Fitting a minibinder to a YdhG-like protein

How does a small protein grip a surface that is both greasy and polar? The site on this YdhG-like domain-containing protein from Arachidicoccus ginsenosidivorans mixes aromatic rings and leucines with histidines, glutamines and lysine-rich loops. A binder has to cover the oily parts without stranding the polar groups that it cuts off from water.

The target sequence: MNPSIAFYFEKQSPWQKHVNLLRKIVLSTGLEETLKWGHPCYTEKGRNIVLIHDFKNYCALLFFKGALLEDKEGLLIRQSDQVQAARQMRFTELKTIKNNQAAIKAFIYEAIAVEQSGLTVPKKKTEEYPVPEVLKAVFKKEPKLHQAFKALTPGRQRGYLLYFAAPKQEKTIISRIEKYKPHILAGKGLNDL

The starting binder, 83 residues long: DDDDDDDDEEEEKELRNHVEFMFMLAVEDFGFDSEDSKVEFEGNYVKLTVNGKVKIVFKFSFDDDDFDDSLEKLIDKFYSAFE

Here is the predicted structure of the unmutated complex.
């Protein structure tokens, strides 16, 4: 057990017994316990599998790729229509956790297999982000800049797209593009010096 | 009594951790690197920095009786900002 995380399970909470039982169940699957974002996070070969967290009105197991898990019984909750990958299994009664140990383990083993297989949840891809018309025009006029942009990592590309699309005024968009042309040509992201 | 004050601060710290976690999940859903993003709390405002430079500020109260609903609305506002 990871001693740096003991505080989470020892704190006074309406969910103390619940999260301690969830911890026991999750650890029985052989996942590595760590602390992320102030919460117990369980990994397989460095990949996030499941996280324990609690709220005012419930506690939960969050499955990072819950969208890929088979859920015939409807036990996994999508936090909102906008959430792509993560799903929650929510609990209020300790008895429900005890009665669902097999289902919890089954979800965890499936989540491990999903990570080992390399399956991914469709995310908003770079090509799905709006490209400002001004930037499209610049890329047509400057093919070297366009090629340098496409050579950036997907994350750096999305960062520039968000930054260039944020202003309402075209004048501001143009100014931002001109400022960061040297960065793009050098293969740098917004945050690189 | 100091115990009451300590309980409120610890509860707010746990709520801040939860808000930070939910924003990092949303950042990852949009394909941004969570390492280039951060969440800051200033009074009744939550500031999200995405990709090191894009700052989005939300008014948010930890004293709201319906915190879970307020958080869901905040996350939906974040998602809508990137649509």
């Amino acid at each position: 057990m990871n001693p740096s995380i003991a505080f989470y399970f020892e704190k006074q909470s309406p969910w103390q017994k619940h999260v301690n039982l969830l911890r026991k169940i999750v650890l029985s699957t052989g996942l590595e316990e760590t602390l992320k974002w102030g919460h117990p996070c369980y990994t397989e070969k460095g990949r996030n599998i499941v996280l324990i967290h609690d709220f005012k009105n419930y506690c939960a197991l969050l499955f990072f790729k819950g969208a890929l898990l088979e859920d015939k019984e409807g036990l996994l909750i999508r936090q909102s229509d906008q959430v792509q990958a993560a799903r929650q299994m929510r609990f209020t009664e300790l008895k429900t956790i005890k009665n669902n140990q097999a289902a919890i383990k089954a979800f965890i083993y499936e989540a491990i297999a999903v990570e080992q297989s390399g399956l991914t949840v469709p995310k908003k891809k770079t090509e799905e982000y709006p490209v400002p018309e001004v930037l499209k025009a610049v890329f047509k006029k400057e093919p070297k800049l366009h090629q340098a942009f496409k050579a950036l990592t997907p994350g750096r590309q999305r960062g520039y797209l968000l930054y260039f699309a944020a202003p309402k005024q075209e004048k501001t968009i143009i100014s931002r593009i001109e400022k960061y042309k040297p960065h793009i040509l050098a293969g740098k992201g917004l945050n690189d010096l | 009594d100091d115990d009451d004050d300590d309980d409120d601060e610890e509860e707010e710290k746990e709520l801040r951790n939860h808000v930070e976690f939910m924003f990092m999940l949303a950042v990852e859903d949009f394909g941004f690197d969570s390492e280039d993003s951060k969440v800051e709390f200033e009074g009744n405002y939550v500031k999200l920095t995405v990709n090191g430079k894009v700052k989005i500020v939300f008014k948010f109260s930890f004293d709201d009786d319906d915190f879970d609903d307020s958080l869901e609305k905040l996350i939906d506002k974040f998602y809508s900002a990137f649509e």

All structures here are computed, and whether a mutation helps or hurts binding is a prediction that no experiment has checked. Each candidate is made from, and compared with, the best design so far, called the template. Mutations are always in the binder.

1. What does phenylalanine 21 to arginine do? It comes out behind in the prediction. From the binder's first helix, Phe21 rests against the target's Trp37, Leu51, His53, Leu62 and Phe64. With arginine, the binder has no reliable placement, probably because this largely nonpolar pocket offers little to compensate a buried charge. The starting design remains the template.

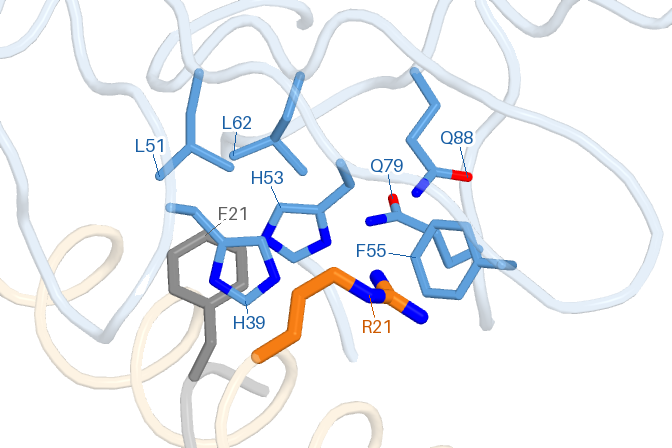
Phenylalanine 21 to arginine near the target's Leu51, His53 and Leu62, with the old side chain gray, the new one orange and target residues blue. Each close-up shows one of several predicted models, with close polar atoms joined by dashes; the discussion ignores those that don't recur across predictions.

2. How does histidine 18 to asparagine fare, one turn back along that helix? The prediction puts it ahead, and it becomes the template. His18 lies against the target's Phe55. Asn18 keeps that contact and adds a hydrogen bond to the target's His39, so a compact amide seems to suit the pocket's polar rim. The binder's Phe21 also gains the target's His39 and Phe55 while losing Phe64.

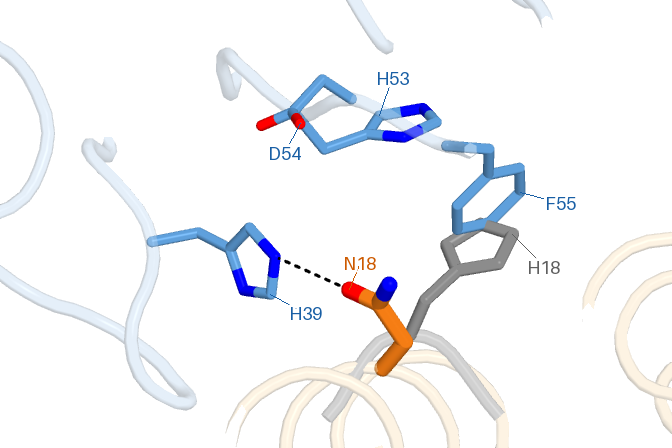
Histidine 18 to asparagine, with the target's His39, His53, Asp54 and Phe55.

3. What about glycine 31 to glutamine together with glycine 52 to alanine? The pair falls behind in the prediction and is dropped. These loop glycines only brush the target, at Lys123 and Asn191 respectively, yet the candidate has no dependable binding mode. Glycine allows backbone turns that other residues resist, which may matter in either loop.

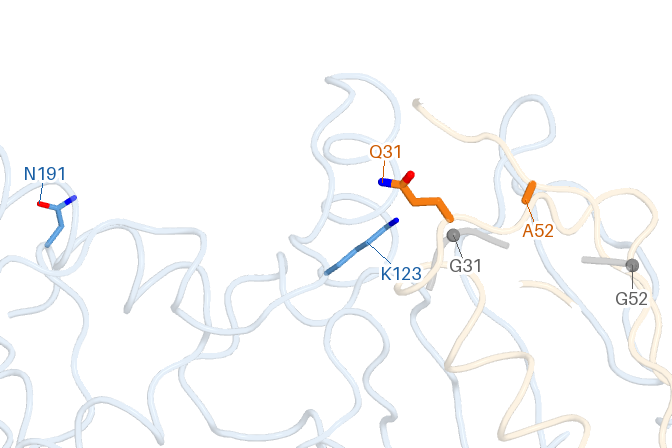
Glycine 31 to glutamine and glycine 52 to alanine, with the target's Lys123 and Asn191.

4. Where does tyrosine 79 to valine land? Far behind in the prediction. Tyr79, on the binder's second helix, leans on the target's Gln82 and Val83, and the valine version cannot be placed with confidence. A short, branched side chain probably cannot span the same gap, and it is less comfortable in a helix. Tyrosine stays.

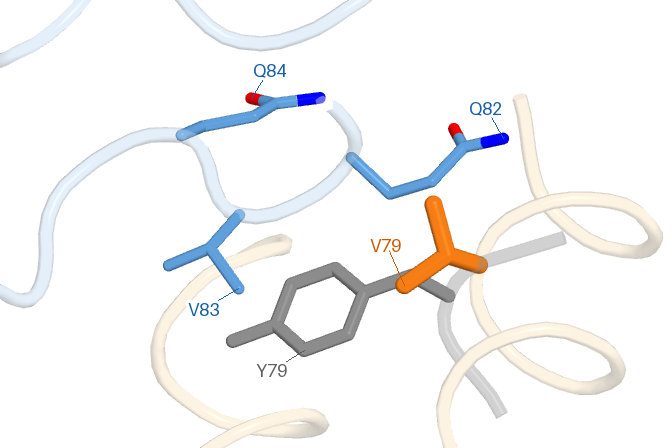
Tyrosine 79 to valine, laid onto the template's pose, with the target's Gln82, Val83 and Gln84.

5. What comes of isoleucine 75 to glutamine, also on the second helix? This candidate trails the template in the prediction and is set aside. Ile75 sits against the target's Gln79, while the mutant yields no trustworthy complex. Even a polar target residue has a hydrocarbon stretch, and isoleucine may cover it better than another glutamine can.

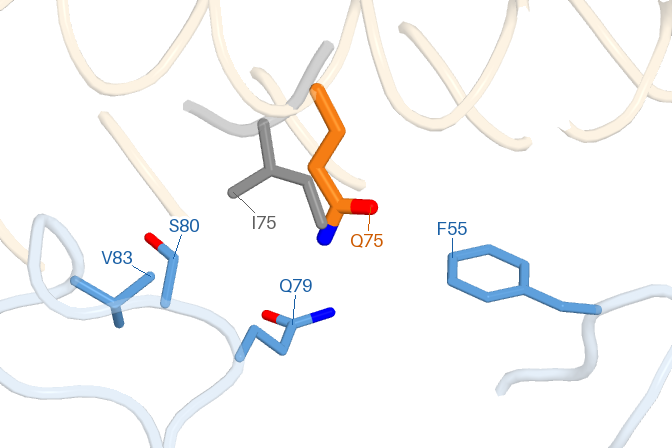
Isoleucine 75 to glutamine, laid onto the template's pose, with the target's Phe55, Gln79, Ser80 and Val83.

6. How do asparagine 17 to serine and tyrosine 79 to phenylalanine do together? They come out far behind in the prediction, and neither is kept. In the template, Asn17 on the first helix grazes the target's His39, and Tyr79 meets its Gln82 and Val83. The candidate's position on the target is uncertain. Tyrosine's hydroxyl may matter beside these polar surroundings, but the serine could equally be responsible.

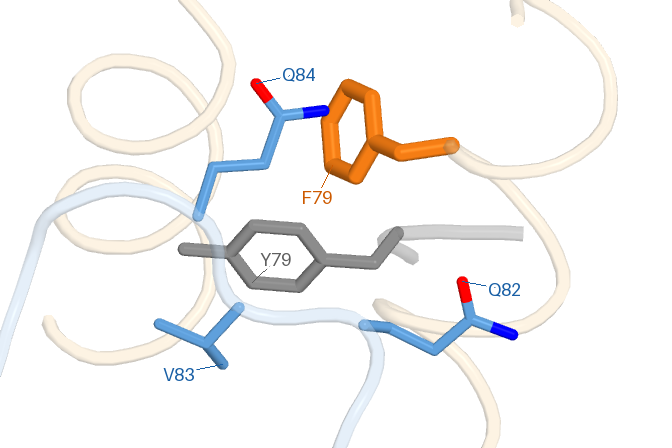
Tyrosine 79 to phenylalanine, laid onto the template's pose, with the target's Gln82, Val83 and Gln84.

7. What follows from phenylalanine 30 to tyrosine with glutamate 72 to valine? The prediction moves this pair ahead, making it the template. At the end of the first helix, Phe30 only skims the target. Tyr30 settles against the target's Tyr129 and forms a hydrogen bond to it involving the backbone. On the second helix, Glu72 hardly reaches the target's Tyr58, whereas Val72 presses on its Gln79. Either closer fit could outweigh the loss of the binder's Asn18 hydrogen bond to His39.

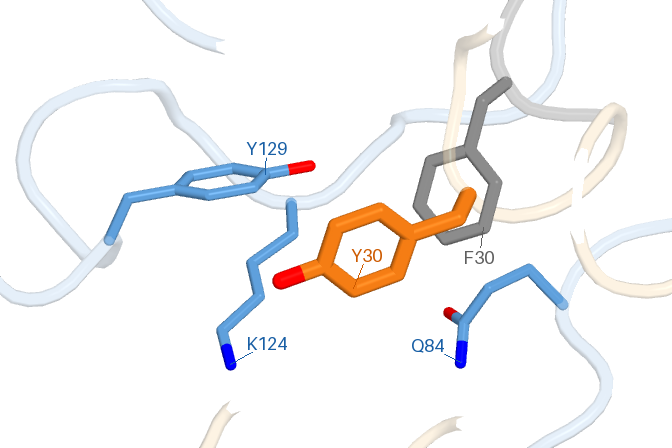
Phenylalanine 30 to tyrosine, with the target's Gln84, Lys124 and Tyr129.

8. What happens with phenylalanine 21 to tryptophan plus glutamate 83 to glycine? The candidate finishes far behind in the prediction and is discarded. Trp21 keeps phenylalanine's neighbours and adds the target's Leu62, but the binder shifts, and its Leu25 and Glu28 leave the target's Trp37. The last residue, 83, touches only lightly before and after. The larger ring may pry the helix out of position, although the glycine's share is unknown.

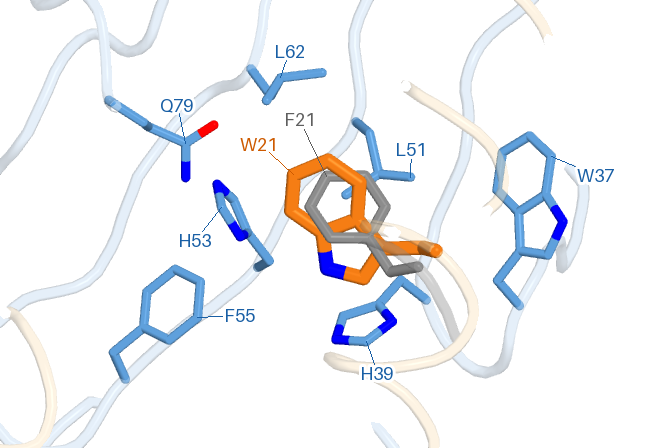
Phenylalanine 21 to tryptophan, with the old binder laid onto the new pose and target residues including Trp37, His53 and Leu62.

9. And phenylalanine 21 to alanine with lysine 73 to glutamate? The predicted result is far behind, so the template stands. Ala21 gives up the ring's close contacts and just grazes the target's Leu62, Gln79 and Ala86. The binder moves, losing contacts with the target's Phe55 and Trp37 from elsewhere on the helix. Position 73, on the second helix, has no lasting contact in either form, so an underfilled pocket is the likelier cause.

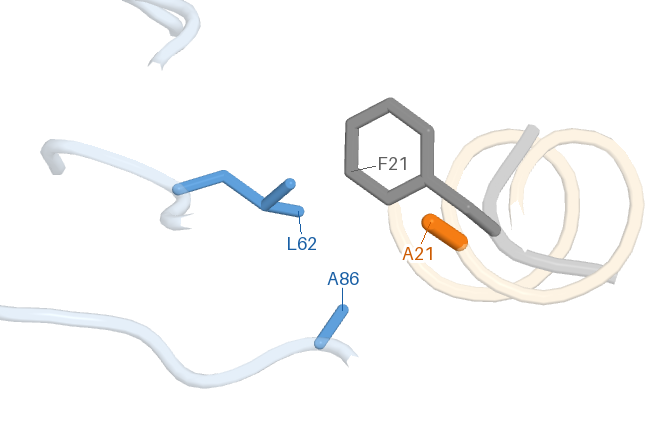
Phenylalanine 21 to alanine, with the old binder laid onto the new pose and the target's Leu62 and Ala86.

10. What is the effect of lysine 53 to glutamate, in the binder's third strand? It comes out ahead in the prediction and is carried forward. Lys53 brushes the target's Tyr163, while Glu53 has no regular partner. The binder repositions, and its Glu28 gains a hydrogen bond to the target's Asn48 as other contacts lapse. Extra negative charge may suit a lysine-rich target, but the local contacts do not explain the gain.

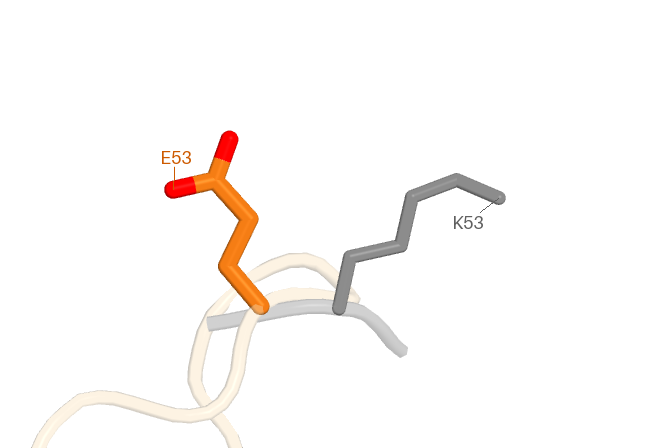
Lysine 53 to glutamate, with the old binder laid onto the new pose and no target residue close enough to draw.

11. How does tyrosine 30 to glutamate compare? It drops far behind in the prediction and is not kept. In this template, Tyr30 lies along the target's Lys123 and shares a backbone hydrogen bond with it. Glutamate might seem a natural partner for lysine, yet no convincing complex emerges. The position probably benefits more from a broad ring against lysine's carbon chain than from an opposite charge.

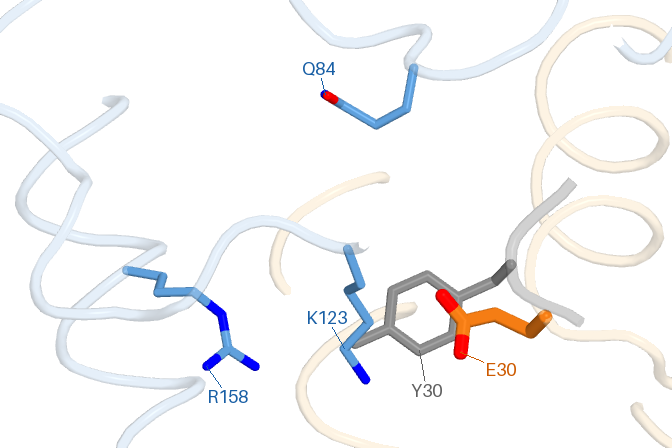
Tyrosine 30 to glutamate, with the target's Gln84, Lys123 and Arg158.

12. What does glutamate 83 to glutamine do at the binder's tail? The prediction leaves it far behind, and glutamate stays. Here Glu83 rests on the target's Pro154 and forms a salt bridge with its Arg158. Gln83 holds no consistent contact, and the binder shifts. Since the side chains are similar in shape, the lost charge pair is a plausible cause in this arrangement.

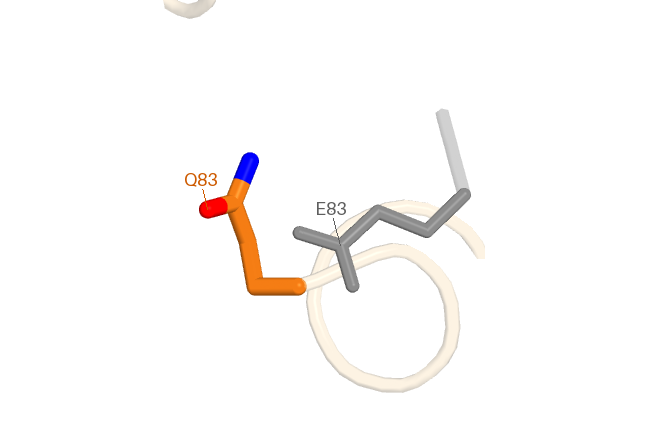
Glutamate 83 to glutamine, with the old binder laid onto the new pose and no target residue within drawing range.

13. Where does phenylalanine 23 to alanine end up? Ahead in the prediction, giving a new template. Neither side chain at this first-helix position keeps in touch with the target, so the effect is presumably indirect. The binder resettles, with its Phe21 regaining the target's Phe64 and its Glu28 and Asp29 making backbone hydrogen bonds to the target's Lys123 and Lys124. Glu28 gives up the target's Trp37 and Asn48 in exchange.

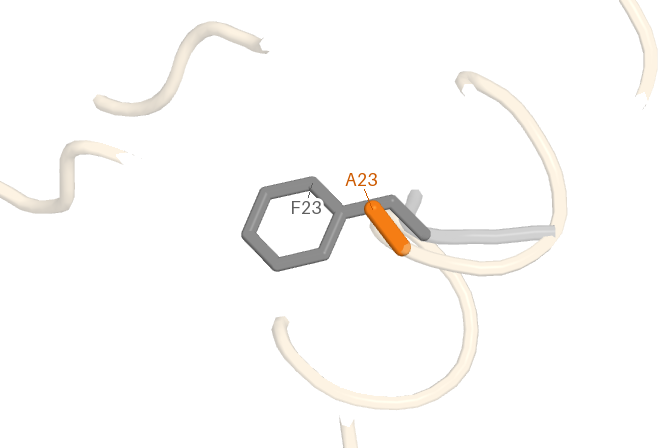
Phenylalanine 23 to alanine, with the old binder laid onto the new pose and no target residue near enough to show.

14. How about glutamate 53 to methionine? This one lands far behind in the prediction and is dropped. Glu53 stays clear of the target, while Met53 grazes its Tyr163, as lysine did. The binder shifts, and its Glu14, Asn18 and Phe21 lose their packing against the target's Lys11, Phe55 and Phe64, respectively. Glutamate beats both alternatives tried here, which suggests that its charge helps orient the binder.

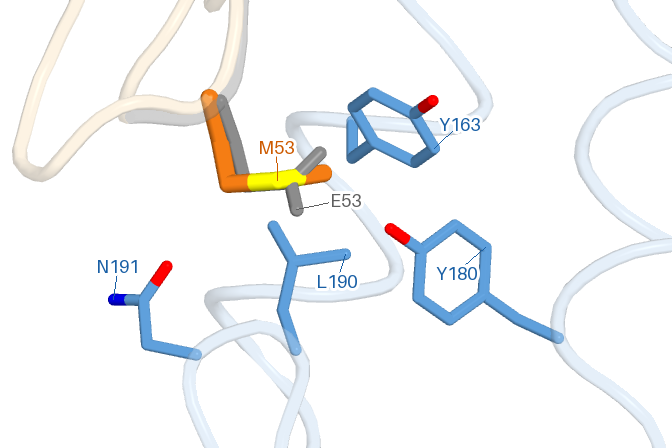
Glutamate 53 to methionine, with the old binder laid onto the new pose and the target's Tyr163, Tyr180, Leu190 and Asn191.

15. What results from leucine 25 to tyrosine, one turn beyond position 21? The candidate is predicted to fall far behind, so leucine stays. Leu25 only skims the target's Gln79 and Ala86, whereas Tyr25 fits against Leu62, Val83 and Ala86 and hydrogen-bonds to Gln79. However, the binder's Glu14, Asn18 and Phe21 lose the same packing as in the previous candidate. The bulky ring seems to gain its contacts at the expense of the rest of the helix.

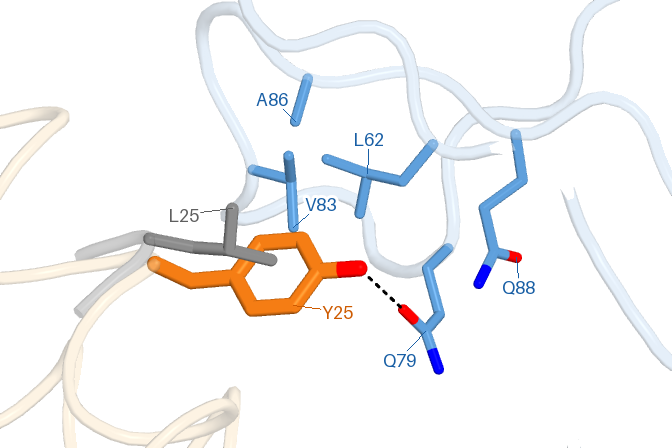
Leucine 25 to tyrosine, with the target's Leu62, Gln79, Val83, Ala86 and Gln88.

16. How do glutamate 14 to serine and phenylalanine 21 to leucine fare together? They pull ahead in the prediction and form the new template. On the first helix, Ser14 forfeits glutamate's salt bridge to the target's Lys11. Leu21 keeps the target's Trp37, Leu51, His53 and Leu62 and trades Phe64 for His39. The binder's Asn18 gains a hydrogen bond to the target's His53, and its Leu25 closes on Ala86. Leucine may fill the pocket while letting the helix sit better, though its effect cannot be separated from serine's.

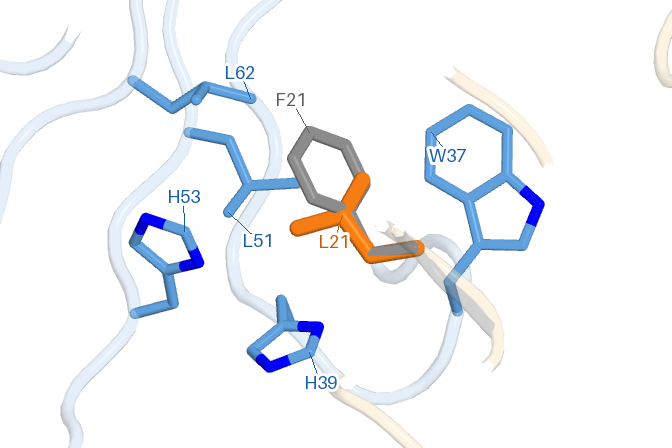
Phenylalanine 21 to leucine, with the old binder laid onto the new pose and the target's Trp37, His39, Leu51, His53 and Leu62.

17. What does glutamate 83 to glutamine do on this template? It comes out about level in the prediction and is not adopted. Glu83 now merely brushes the target's Gln82, and Gln83 hydrogen-bonds to that residue as the binder shifts. Unlike in candidate 12, there is no salt bridge to lose, which probably explains why the same mutation has such a different result.

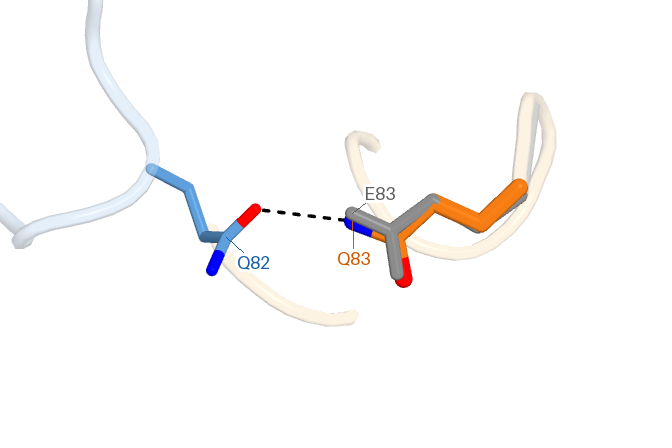
Glutamate 83 to glutamine, with the old binder laid onto the new pose and the target's Gln82.

18. What about lysine 55 to isoleucine, in the third strand? The prediction is roughly a tie, and the template is unchanged. Lys55 scarcely reaches the target's Pro154, and Ile55 makes no lasting contact, so there seems to be little at stake for either side chain.

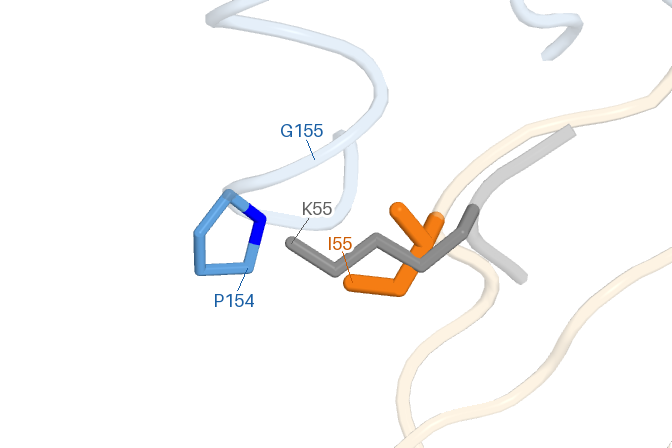
Lysine 55 to isoleucine, with the target's Pro154 and Gly155.

The best design is candidate 16, which comes out far ahead of the start in the prediction and has a confidently modelled interface. It carries Ser14, Asn18, Leu21, Ala23, Tyr30, Glu53 and Val72.

Its sequence: DDDDDDDDEEEEKSLRNNVELMAMLAVEDYGFDSEDSKVEFEGNYVKLTVNGEVKIVFKFSFDDDDFDDSLVKLIDKFYSAFE

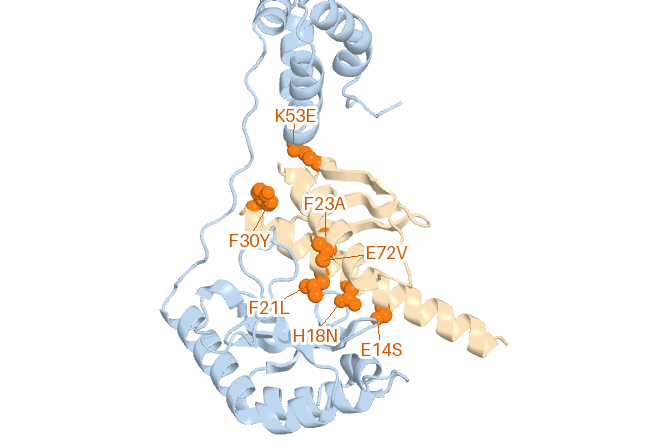
The final complex, with the target pale blue, the binder pale orange and the side chains that differ from the start as orange spheres.

So what does this target want? The predictions favor a helix that places a medium-sized hydrophobic side chain at position 21, among the target's Trp37, His39, Leu51, His53 and Leu62, with leucine at 25 against Leu62 and Ala86. At the rim they favor a small amide at 18, which hydrogen-bonds to the target's His39, His53 and Asp54 backbone. At the helix's end, the binder's Asp29 bonds to the backbone of the target's Gln84, Ala85 and Lys124, while an aromatic ring at 30 covers Lys124 and Lys125. On the second helix, nonpolar Ile75 and aromatic Tyr79 lie along the target's stretch from Gln79 to Val83. Away from direct contact, alanine at 23 and glutamate at 53 are preferred.

The predictions argue against charge at 21 or 30, a large ring at 25, glutamine at 75, valine at 79 and methionine at 53. From paired mutations, they also caution against tryptophan or alanine at 21 and against replacing the two loop glycines together. Overall, they favor side chains that let the whole first helix stay seated, even over ones that make more contacts of their own.